An arginine at the end of a strand, its long, positively charged side chain next in sequence to a leucine, marks this site on the single-stranded DNA-binding protein of Pneumocystis. The binder is a helical miniprotein of 64 residues. None of these designs has been made or tested; structures and binding effects alike are computed.

Target sequence: MCFSEASRDLAKISLIGRVGNELVVETSQSGRDFIKYSLACQTSPDRTSWFRIVNFDPRLNTYMLSFIKKGQRALVYVDGTVQLNPYTTEDGKKHTNISVIQRSVQVLRTSRESAEKDVSQEAVDKN

Starting binder: SIADMSPAEIAEDIRKTKILIRNNQSVKKRLQENAAKEAGGKALIKELTQNIVDYKARLAALEA

Structure prediction before any mutation:
Amino acid sequence: MCFSEASRDLAKISLIGRVGNELVVETSQSGRDFIKYSLACQTSPDRTSWFRIVNFDPRLNTYMLSFIKKGQRALVYVDGTVQLNPYTTEDGKKHTNISVIQRSVQVLRTSRESAEKDVSQEAVDKN
Amino acid sequence: SIADMSPAEIAEDIRKTKILIRNNQSVKKRLQENAAKEAGGKALIKELTQNIVDYKARLAALEA
């Protein structure tokens, strides 16, 4: 595999986490459709890390929208390419925004609404 | 609830449920193959295992 090691650089990441916002197709100024979403990954018992995911592949847009409905915090497995985008805050400190360009996604779980349904059943039973 | 679903809705839910089972199995296998390299994956493997159990039960209910 000498050619792959010498021929290009890689910045890849694999994430398992929960979708944190409604999936909406947006259109860039160049006319390219995309979905931008936040992925919440619990990296330790006390810490949740948030990743910005951007998907340009229209097949994955269709796939995600077919599985993940408004209000669902779906569990997904994401492979992507990492981009580091520097920025400066109001206090003059330099920071780095990490963006993940989605290359593949597998939906693992979509149902989080059963807890709210169970509360409704409990209320009915109380009568 | 399954009882309130049309035949078209049931067919679509069967299709999606099979995909969810396959995805959990695929990711679980990948995590198990790399467990020594990716410490801290045990909680995820447990969750994916439970997802497989849950979706297989749903699939059985949908196909009954």
């Amino acid at each position: 595999m000498c050619f792959s090691e010498a021929s290009r650089d890689l910045a890849k990441i694999s994430l398992i986490g929960r979708v944190g916002n409604e999936l909406v197709v947006e259109t860039s100024q160049s006319g390219r459709d995309f979905i931008k979403y936040s992925l919440a990954c619990q990296t330790s018992p006390d810490r949740t890390s948030w990743f910005r995911i951007v998907n340009f592949d229209p097949r994955l847009n269709t796939y995600m929208l077919s599985f993940i409905k408004k209000g669902q915090r779906a569990l997904v497995y994401v492979d992507g390419t990492v981009q580091l985008n520097p920025y400066t805050t109001e206090d003059g400190k330099k920071h780095t925004n990490i963006s993940v360009i989605q290359r593949s996604v597998q939906v693992l779980r979509t149902s989080r609404e059963s807890a709210e349904k169970d509360v409704s059943q409990e209320a009915v039973d109380k009568n | 609830s399954i009882a309130d679903m049309s035949p078209a809705e049931i067919a679509e839910d069967i299709r999606k449920t099979k995909i969810l089972i396959r995805n959990n199995q695929s990711v679980k296998k990948r995590l198990q193959e790399n467990a020594a390299k990716e410490a801290g994956g045990k909680a995820l493997i447990k969750e994916l295992t439970q997802n497989i159990v849950d979706y297989k039960a749903r699939l059985a209910a949908l196909e009954a």

That arginine is the target's Arg109. It faces the binder's second helix, while the first helix runs from the target's Phe67 past Leu108 to Tyr77 and Ile16. Each step changes the running best, which at first is the starting binder.

## Step 1: Position 55

What does Tyr55→Leu do in the binder's second helix?

Result: Predicted affinity is lower. Tyrosine lies against the target's Arg109 and hydrogen-bonds to the backbone of Thr110, whereas leucine only grazes Leu108. Losing both the flat ring and its hydroxyl probably accounts for the drop.

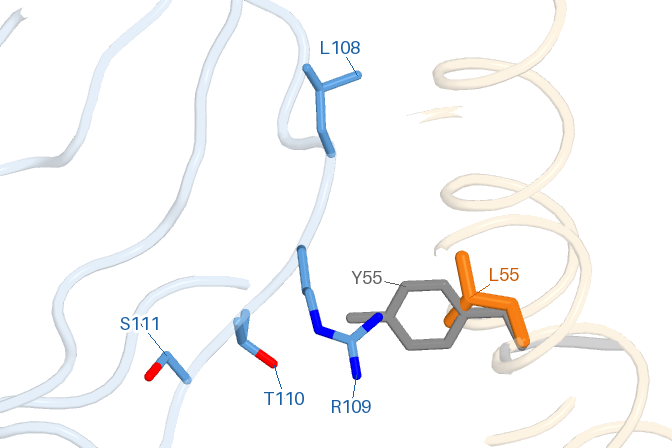
Tyr55→Leu, with the old side chain in gray, the new one in orange and target residues Leu108 to Ser111 in blue. Here and below, any dashes link polar atoms that lie close in one sampled model; the text follows the consensus of the predictions, so the two can differ.

## Step 2: Positions 16 and 19

How do Lys16→Ala and Ile19→His fare together in the first helix?

Result: The pair underperforms in silico. Alanine still touches the target's Phe67 but gives up lysine's packing and backbone hydrogen bond with Ser66. Histidine keeps isoleucine's contact with target Phe67 and adds packing and a hydrogen bond with Tyr63. Either change could be responsible.

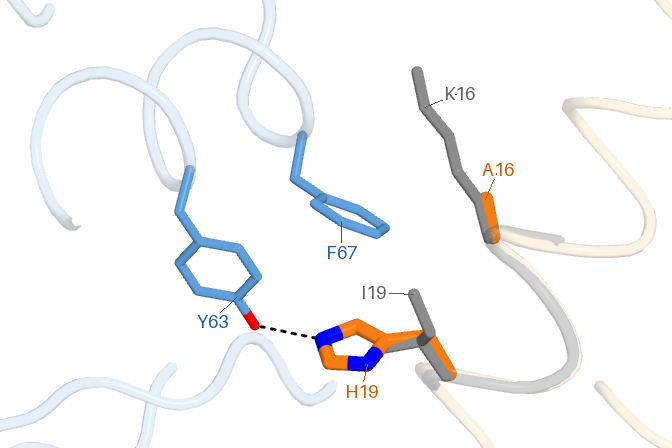
Lys16→Ala and Ile19→His near target Tyr63 and Phe67, with the old binder overlaid on the new pose.

## Step 3: Positions 54 and 55

What if Asp54→Glu accompanies Tyr55→Leu?

Result: The predicted effect is negative. Glutamate keeps the negative charge but, in this model, loses aspartate's salt bridge to the target's Arg109. Leucine again forfeits the tyrosine's contacts with target Arg109 and Thr110. Since it is unfavorable alone, glutamate's share is unclear.

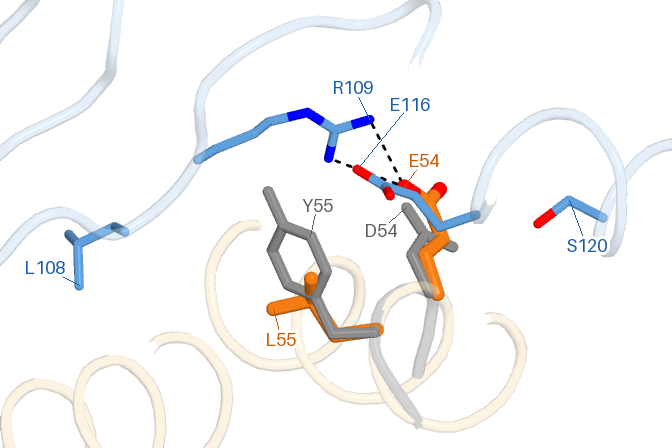
Asp54→Glu and Tyr55→Leu with target Leu108, Arg109, Glu116 and Ser120, the old binder overlaid on the new pose.

## Step 4: Positions 20 and 55

What comes of Leu20→Val in the first helix with Tyr55→Trp in the second?

Result: This variant is expected to be a weaker binder. The shorter valine reaches the target's Phe67 and Leu108 but no longer Val107. Tryptophan merely brushes target Leu108, Arg109 and Thr110, suggesting that an aromatic ring alone does not reproduce tyrosine's fit.

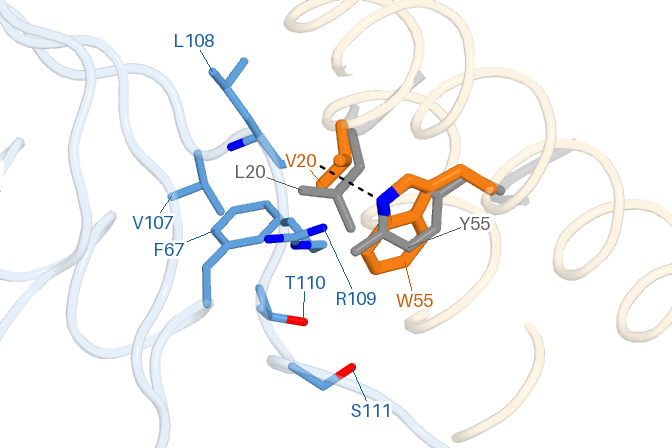
Leu20→Val and Tyr55→Trp beside target Phe67 and Val107 to Ser111.

## Step 5: Positions 16 and 30

How does the first helix take Lys16→Leu and Arg30→Trp?

Result: Predicted affinity is far lower. Arginine lies against the target's Tyr77, hydrogen-bonds to it and pairs with Asp79, while lysine bonds to the backbone of Ser66. Tryptophan cannot supply that salt bridge, nor leucine that hydrogen bond. The variant cannot be placed reliably on the target, so its contacts are unknown.

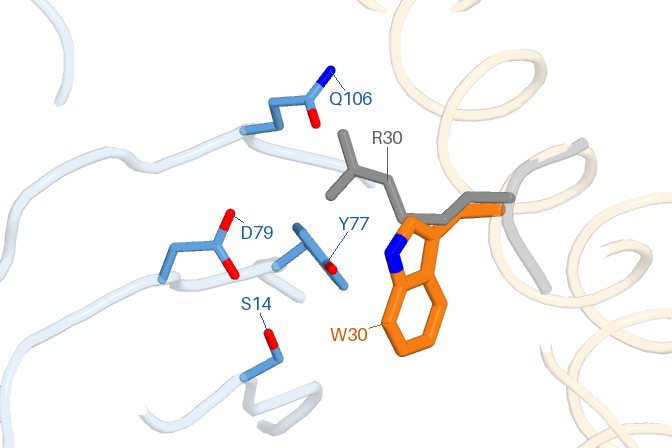
Arg30→Trp overlaid on the earlier design's pose, near target Ser14, Tyr77, Asp79 and Gln106.

## Step 6: Positions 23 and 58

What follows from Asn23→Asp in the first helix and Arg58→Tyr in the second?

Result: The pair is predicted to be beneficial, and both changes enter the running best. Aspartate keeps the packing and hydrogen bond with the target's Gln106 but drops asparagine's bonds to Tyr63 and the Val107 backbone. Binder position 58 has no lasting target contact before or after. The contacts do not explain the gain, and neither change can be credited alone.

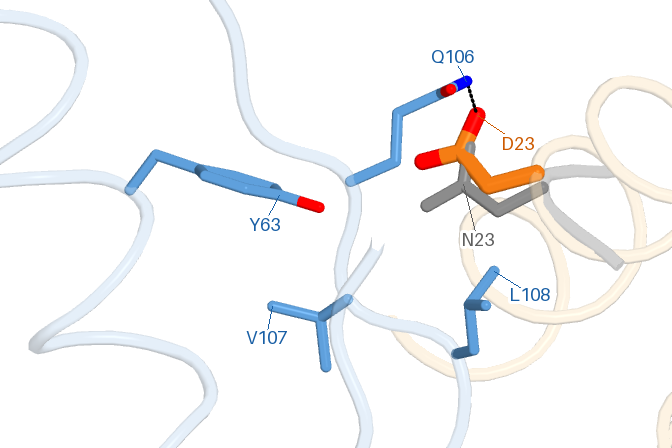
Asn23→Asp among target Tyr63, Gln106, Val107 and Leu108.

## Step 7: Positions 23 and 47

What happens when Asp23→Leu and Glu47→Ser remove an acid from each helix?

Result: The predicted effect is strongly negative. Leucine rests on the target's Gln106 without a hydrogen bond, and serine loses glutamate's salt bridge to Arg18. The binder's Arg30 also moves its hydrogen bond from target Gln106 to Tyr77, and binder Leu31 leaves target Ile16. The lost polar pairings plausibly contribute.

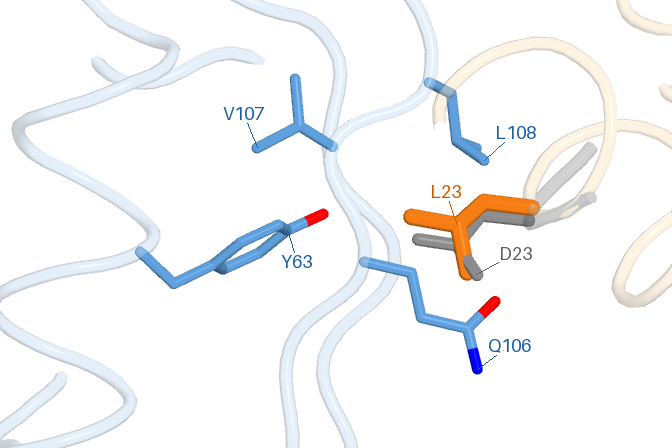
Asp23→Leu beside target Tyr63, Gln106, Val107 and Leu108.

## Step 8: Position 51

How does Asn51→Glu fare in the second helix?

Result: It underperforms the running best in silico. A salt bridge replaces asparagine's hydrogen bond to the target's Arg109, and binder Asp23 gains a bond to target Tyr63. However, the binder's Tyr55 no longer lies against that arginine, so the new charge pair may come at the expense of neighboring packing.

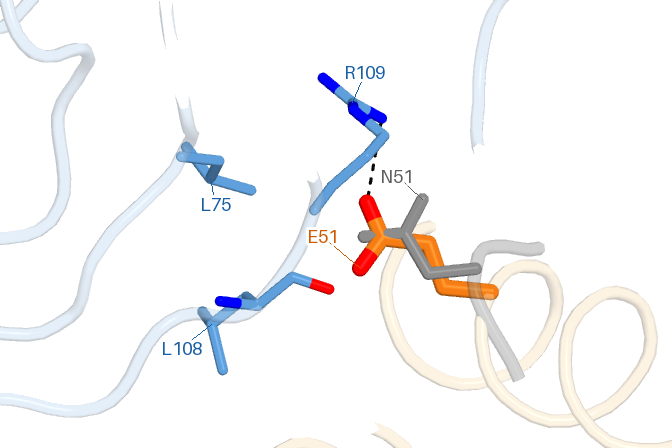
Asn51→Glu near target Leu75, Leu108 and Arg109.

## Step 9: Positions 47 and 55

What is the effect of Glu47→Ala with Tyr55→Arg?

Result: A much weaker binder is expected. Alanine cannot keep the salt bridge to the target's Arg18, and a positive side chain replaces the ring that lay against the positive Arg109. Repulsion is a possible contributor, but the model finds no dependable placement from which to read new contacts.

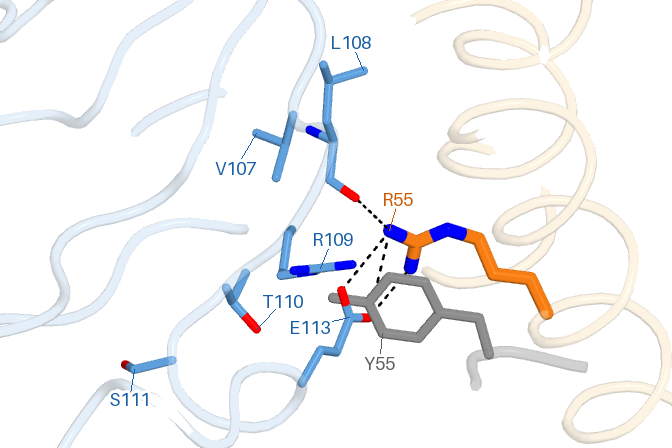
Tyr55→Arg with target Val107 to Ser111 and Glu113.

## Step 10: Position 48

What does Leu48→Arg do in the second helix?

Result: It is predicted to be highly deleterious. Leucine only skims the target's Leu75 and Leu108; arginine presses against Leu108, and the binder shifts. Binder Leu44 loses target Ile16, and binder Glu47 loses target Arg18. A long, charged side chain seems to fit poorly over this nonpolar patch.

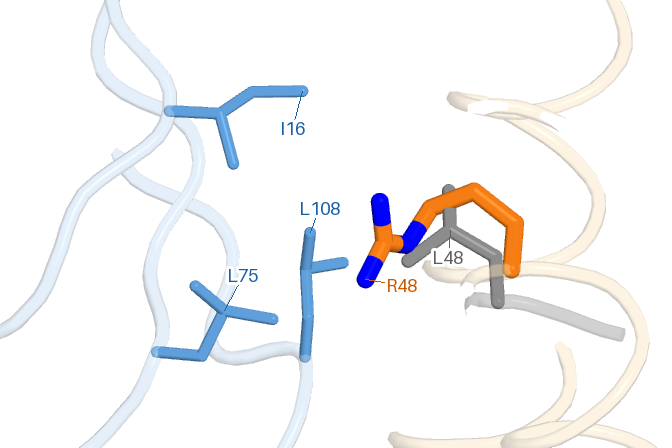
Leu48→Arg among target Ile16, Leu75 and Leu108.

## Step 11: Position 55

How does the binder respond to Tyr55→Gln?

Result: Predicted affinity is much lower. Glutamine hydrogen-bonds to the target backbone at Leu108 instead of Thr110, and the packing against Arg109 disappears. Binder Leu31 also loses target Ile16. A different backbone bond apparently cannot stand in for tyrosine's combination of ring and hydroxyl.

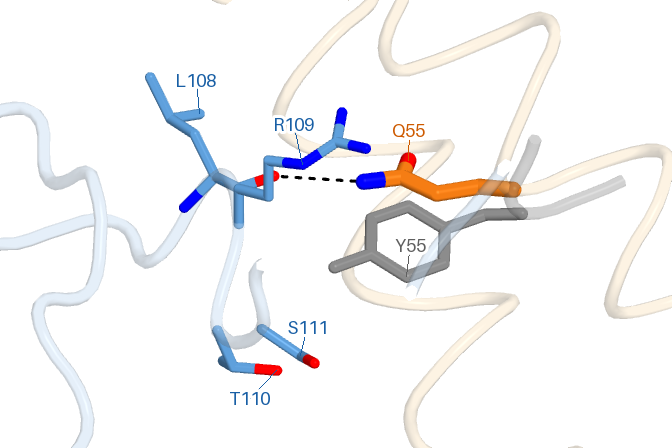
Tyr55→Gln alongside target Leu108 to Ser111.

## Step 12: Position 27

What about Val27→Met in the first helix?

Result: The change is predicted to be deleterious. Methionine touches the target's Tyr77 and Leu108, as valine does, but binder Asp23 and Arg30 lose their bonds to target Gln106, and binder Leu31 leaves target Ile16. New links from binder Arg30 and Asp54 to target Tyr77 and Arg112, respectively, seem not to compensate. The longer side chain may crowd its neighbors.

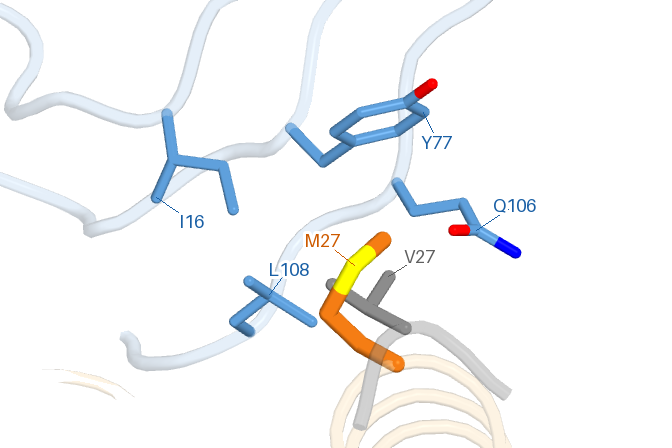
Val27→Met among target Ile16, Tyr77, Gln106 and Leu108.

## Step 13: Position 51

What does Asn51→Trp bring?

Result: Its predicted effect is negative. Tryptophan covers the target's Leu75 and Arg109 without asparagine's hydrogen bond, and the binder moves. The first helix gains contacts with target Tyr63 and Gln106, but binder Glu47 loses target Arg18, and binder Tyr55 loses target Arg109 and Thr110. The bulky ring probably displaces the second helix.

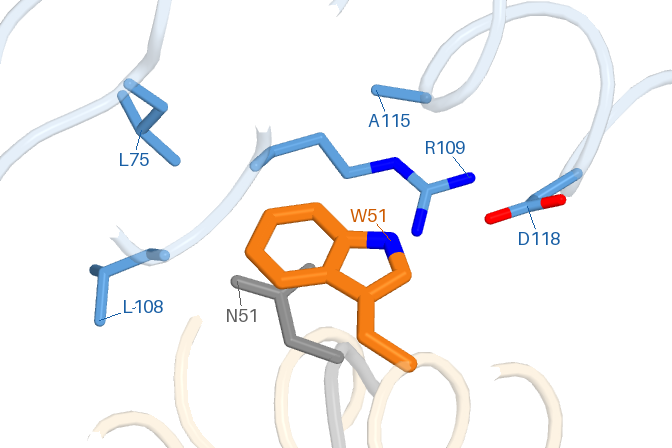
Asn51→Trp near target Leu75, Leu108 and Arg109.

## Step 14: Position 27

How does Val27→Glu compare with the running best?

Result: It underperforms by a wide margin in silico. Glutamate keeps contact with the target's Tyr77 and Leu108 and reaches Ile16, which binder Leu31 loses. Binder Asp23 and Arg30 also stop bonding to target Gln106. Placing a charge among largely nonpolar side chains is likely costly.

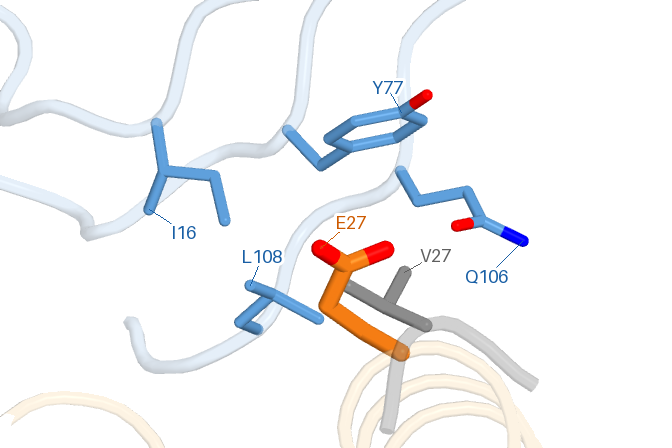
Val27→Glu beside target Ile16, Tyr77, Gln106 and Leu108.

## Step 15: Positions 20 and 55

What do Leu20→Gln and Tyr55→His do together?

Result: The variant is expected to be a far weaker binder. Glutamine holds the target's Phe67 but loses Val107, bringing a polar amide to a hydrophobic spot. Histidine trades tyrosine's contacts for a bond to the backbone of target Leu108, echoing step 11. Both changes may contribute.

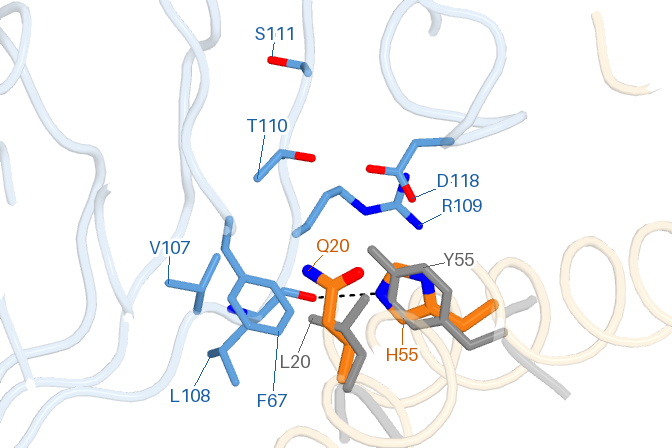
Leu20→Gln and Tyr55→His with target Phe67 and Val107 to Ser111.

## Step 16: Position 38

What happens with Glu38→Asp, in the loop between the binder's helices?

Result: Predicted affinity is higher, and the change joins the running best. Neither acid makes sustained contact with the target, although binder Arg30 regains its hydrogen bond to target Tyr77. The shorter side chain might influence how the loop sets the helices, but no direct contact explains the gain.

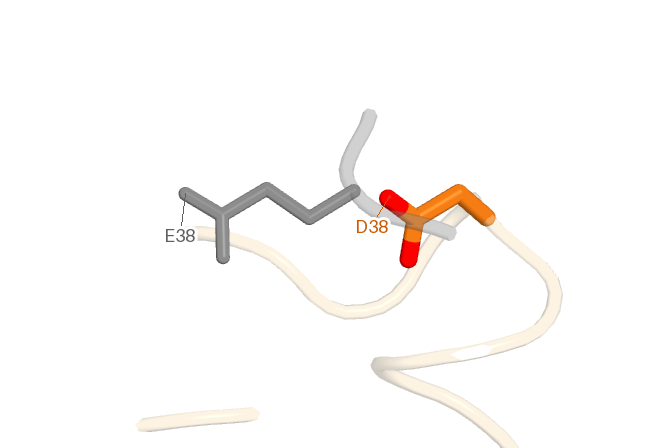
Glu38→Asp, with the old binder overlaid on the new pose and no target residue close enough to draw.

## Step 17: Positions 27 and 58

How do Val27→Phe and Tyr58→Ala fare?

Result: Together they are predicted to be strongly deleterious. Phenylalanine touches the target's Ile16 as well as Tyr77 and Leu108, while binder Leu31 loses its hold on Ile16, again suggesting crowding. Binder Lys16 gains contacts with target Ser66. Position 58 still has no stable partner on the target, though an indirect cost from alanine cannot be excluded.

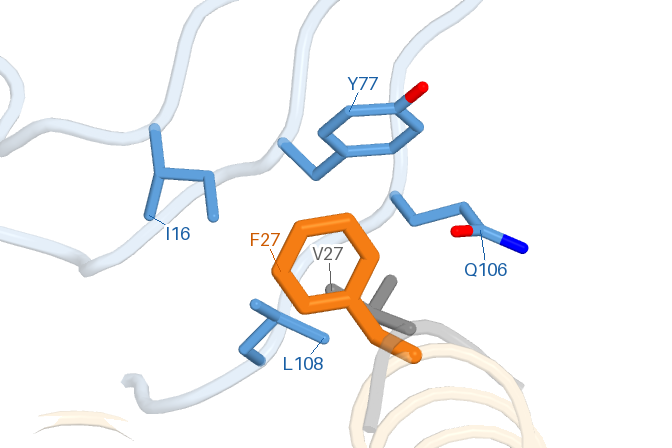
Val27→Phe among target Ile16, Tyr77, Gln106 and Leu108.

## Step 18: Positions 20 and 54

What comes of Leu20→Met with Asp54→Glu?

Result: The pair is predicted to be roughly neutral and is not kept. Methionine extends leucine's contacts with the target's Phe67 and Val107 to Leu108 and Arg109. Glutamate retains the salt bridge to Arg109 but not aspartate's packing. Binder Lys16 and Leu48 settle against target Ser66 and Leu108, respectively, so broader contact need not raise predicted affinity.

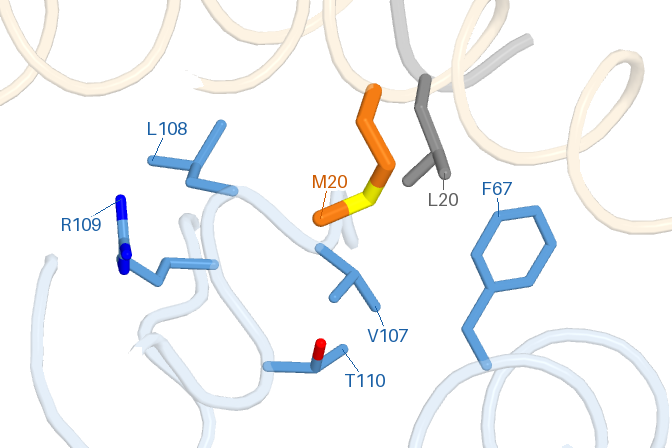
Leu20→Met near target Phe67 and Val107 to Thr110.

## What the predictions favor

The best design overall comes from step 16. It carries Asn23→Asp, Glu38→Asp and Arg58→Tyr, has a confidently modelled interface, and far outperforms the starting binder in silico.

Final binder: SIADMSPAEIAEDIRKTKILIRDNQSVKKRLQENAAKDAGGKALIKELTQNIVDYKAYLAALEA

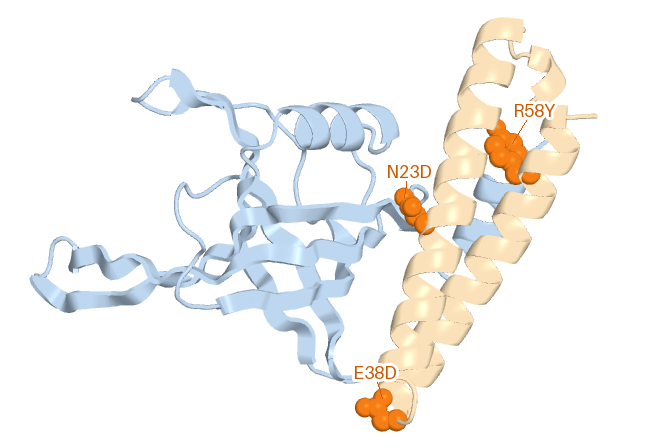
The final complex, with the target in pale blue, the binder in pale orange and side chains that differ from the start as orange spheres.

On the binder's first helix, the predictions favor hydrophobic side chains at 19 and 20 against the target's Phe67, with leucine or perhaps methionine at 20. Position 27 suits a compact valine against target Tyr77 and Leu108, apparently leaving room for binder Leu31 to join Leu44 on target Ile16. Polar groups complete this face: binder Lys16 and Asn24 bond to the target backbone, Asp23 meets target Gln106, and Arg30 engages target Tyr77 and Asp79. Of these positions, 24, 31 and 44 are never varied, and only 27 is varied alone.

On the second helix, the favored arrangement has acids at 47 and 54 facing the target's Arg18 and Arg109, respectively, and a small hydrogen-bonding asparagine at 51. Tyrosine belongs at 55, where it lies against target Arg109 and bonds to the Thr110 backbone; every variant replacing it has lower predicted affinity. Away from the contacts, the predictions favor aspartate at 38.

They weigh against larger or charged side chains at 27, arginine at 48, glutamate or tryptophan at 51, and combinations that strip the charge from 30 or 47. On this target, a new contact is seldom predicted to pay when it unseats those around it.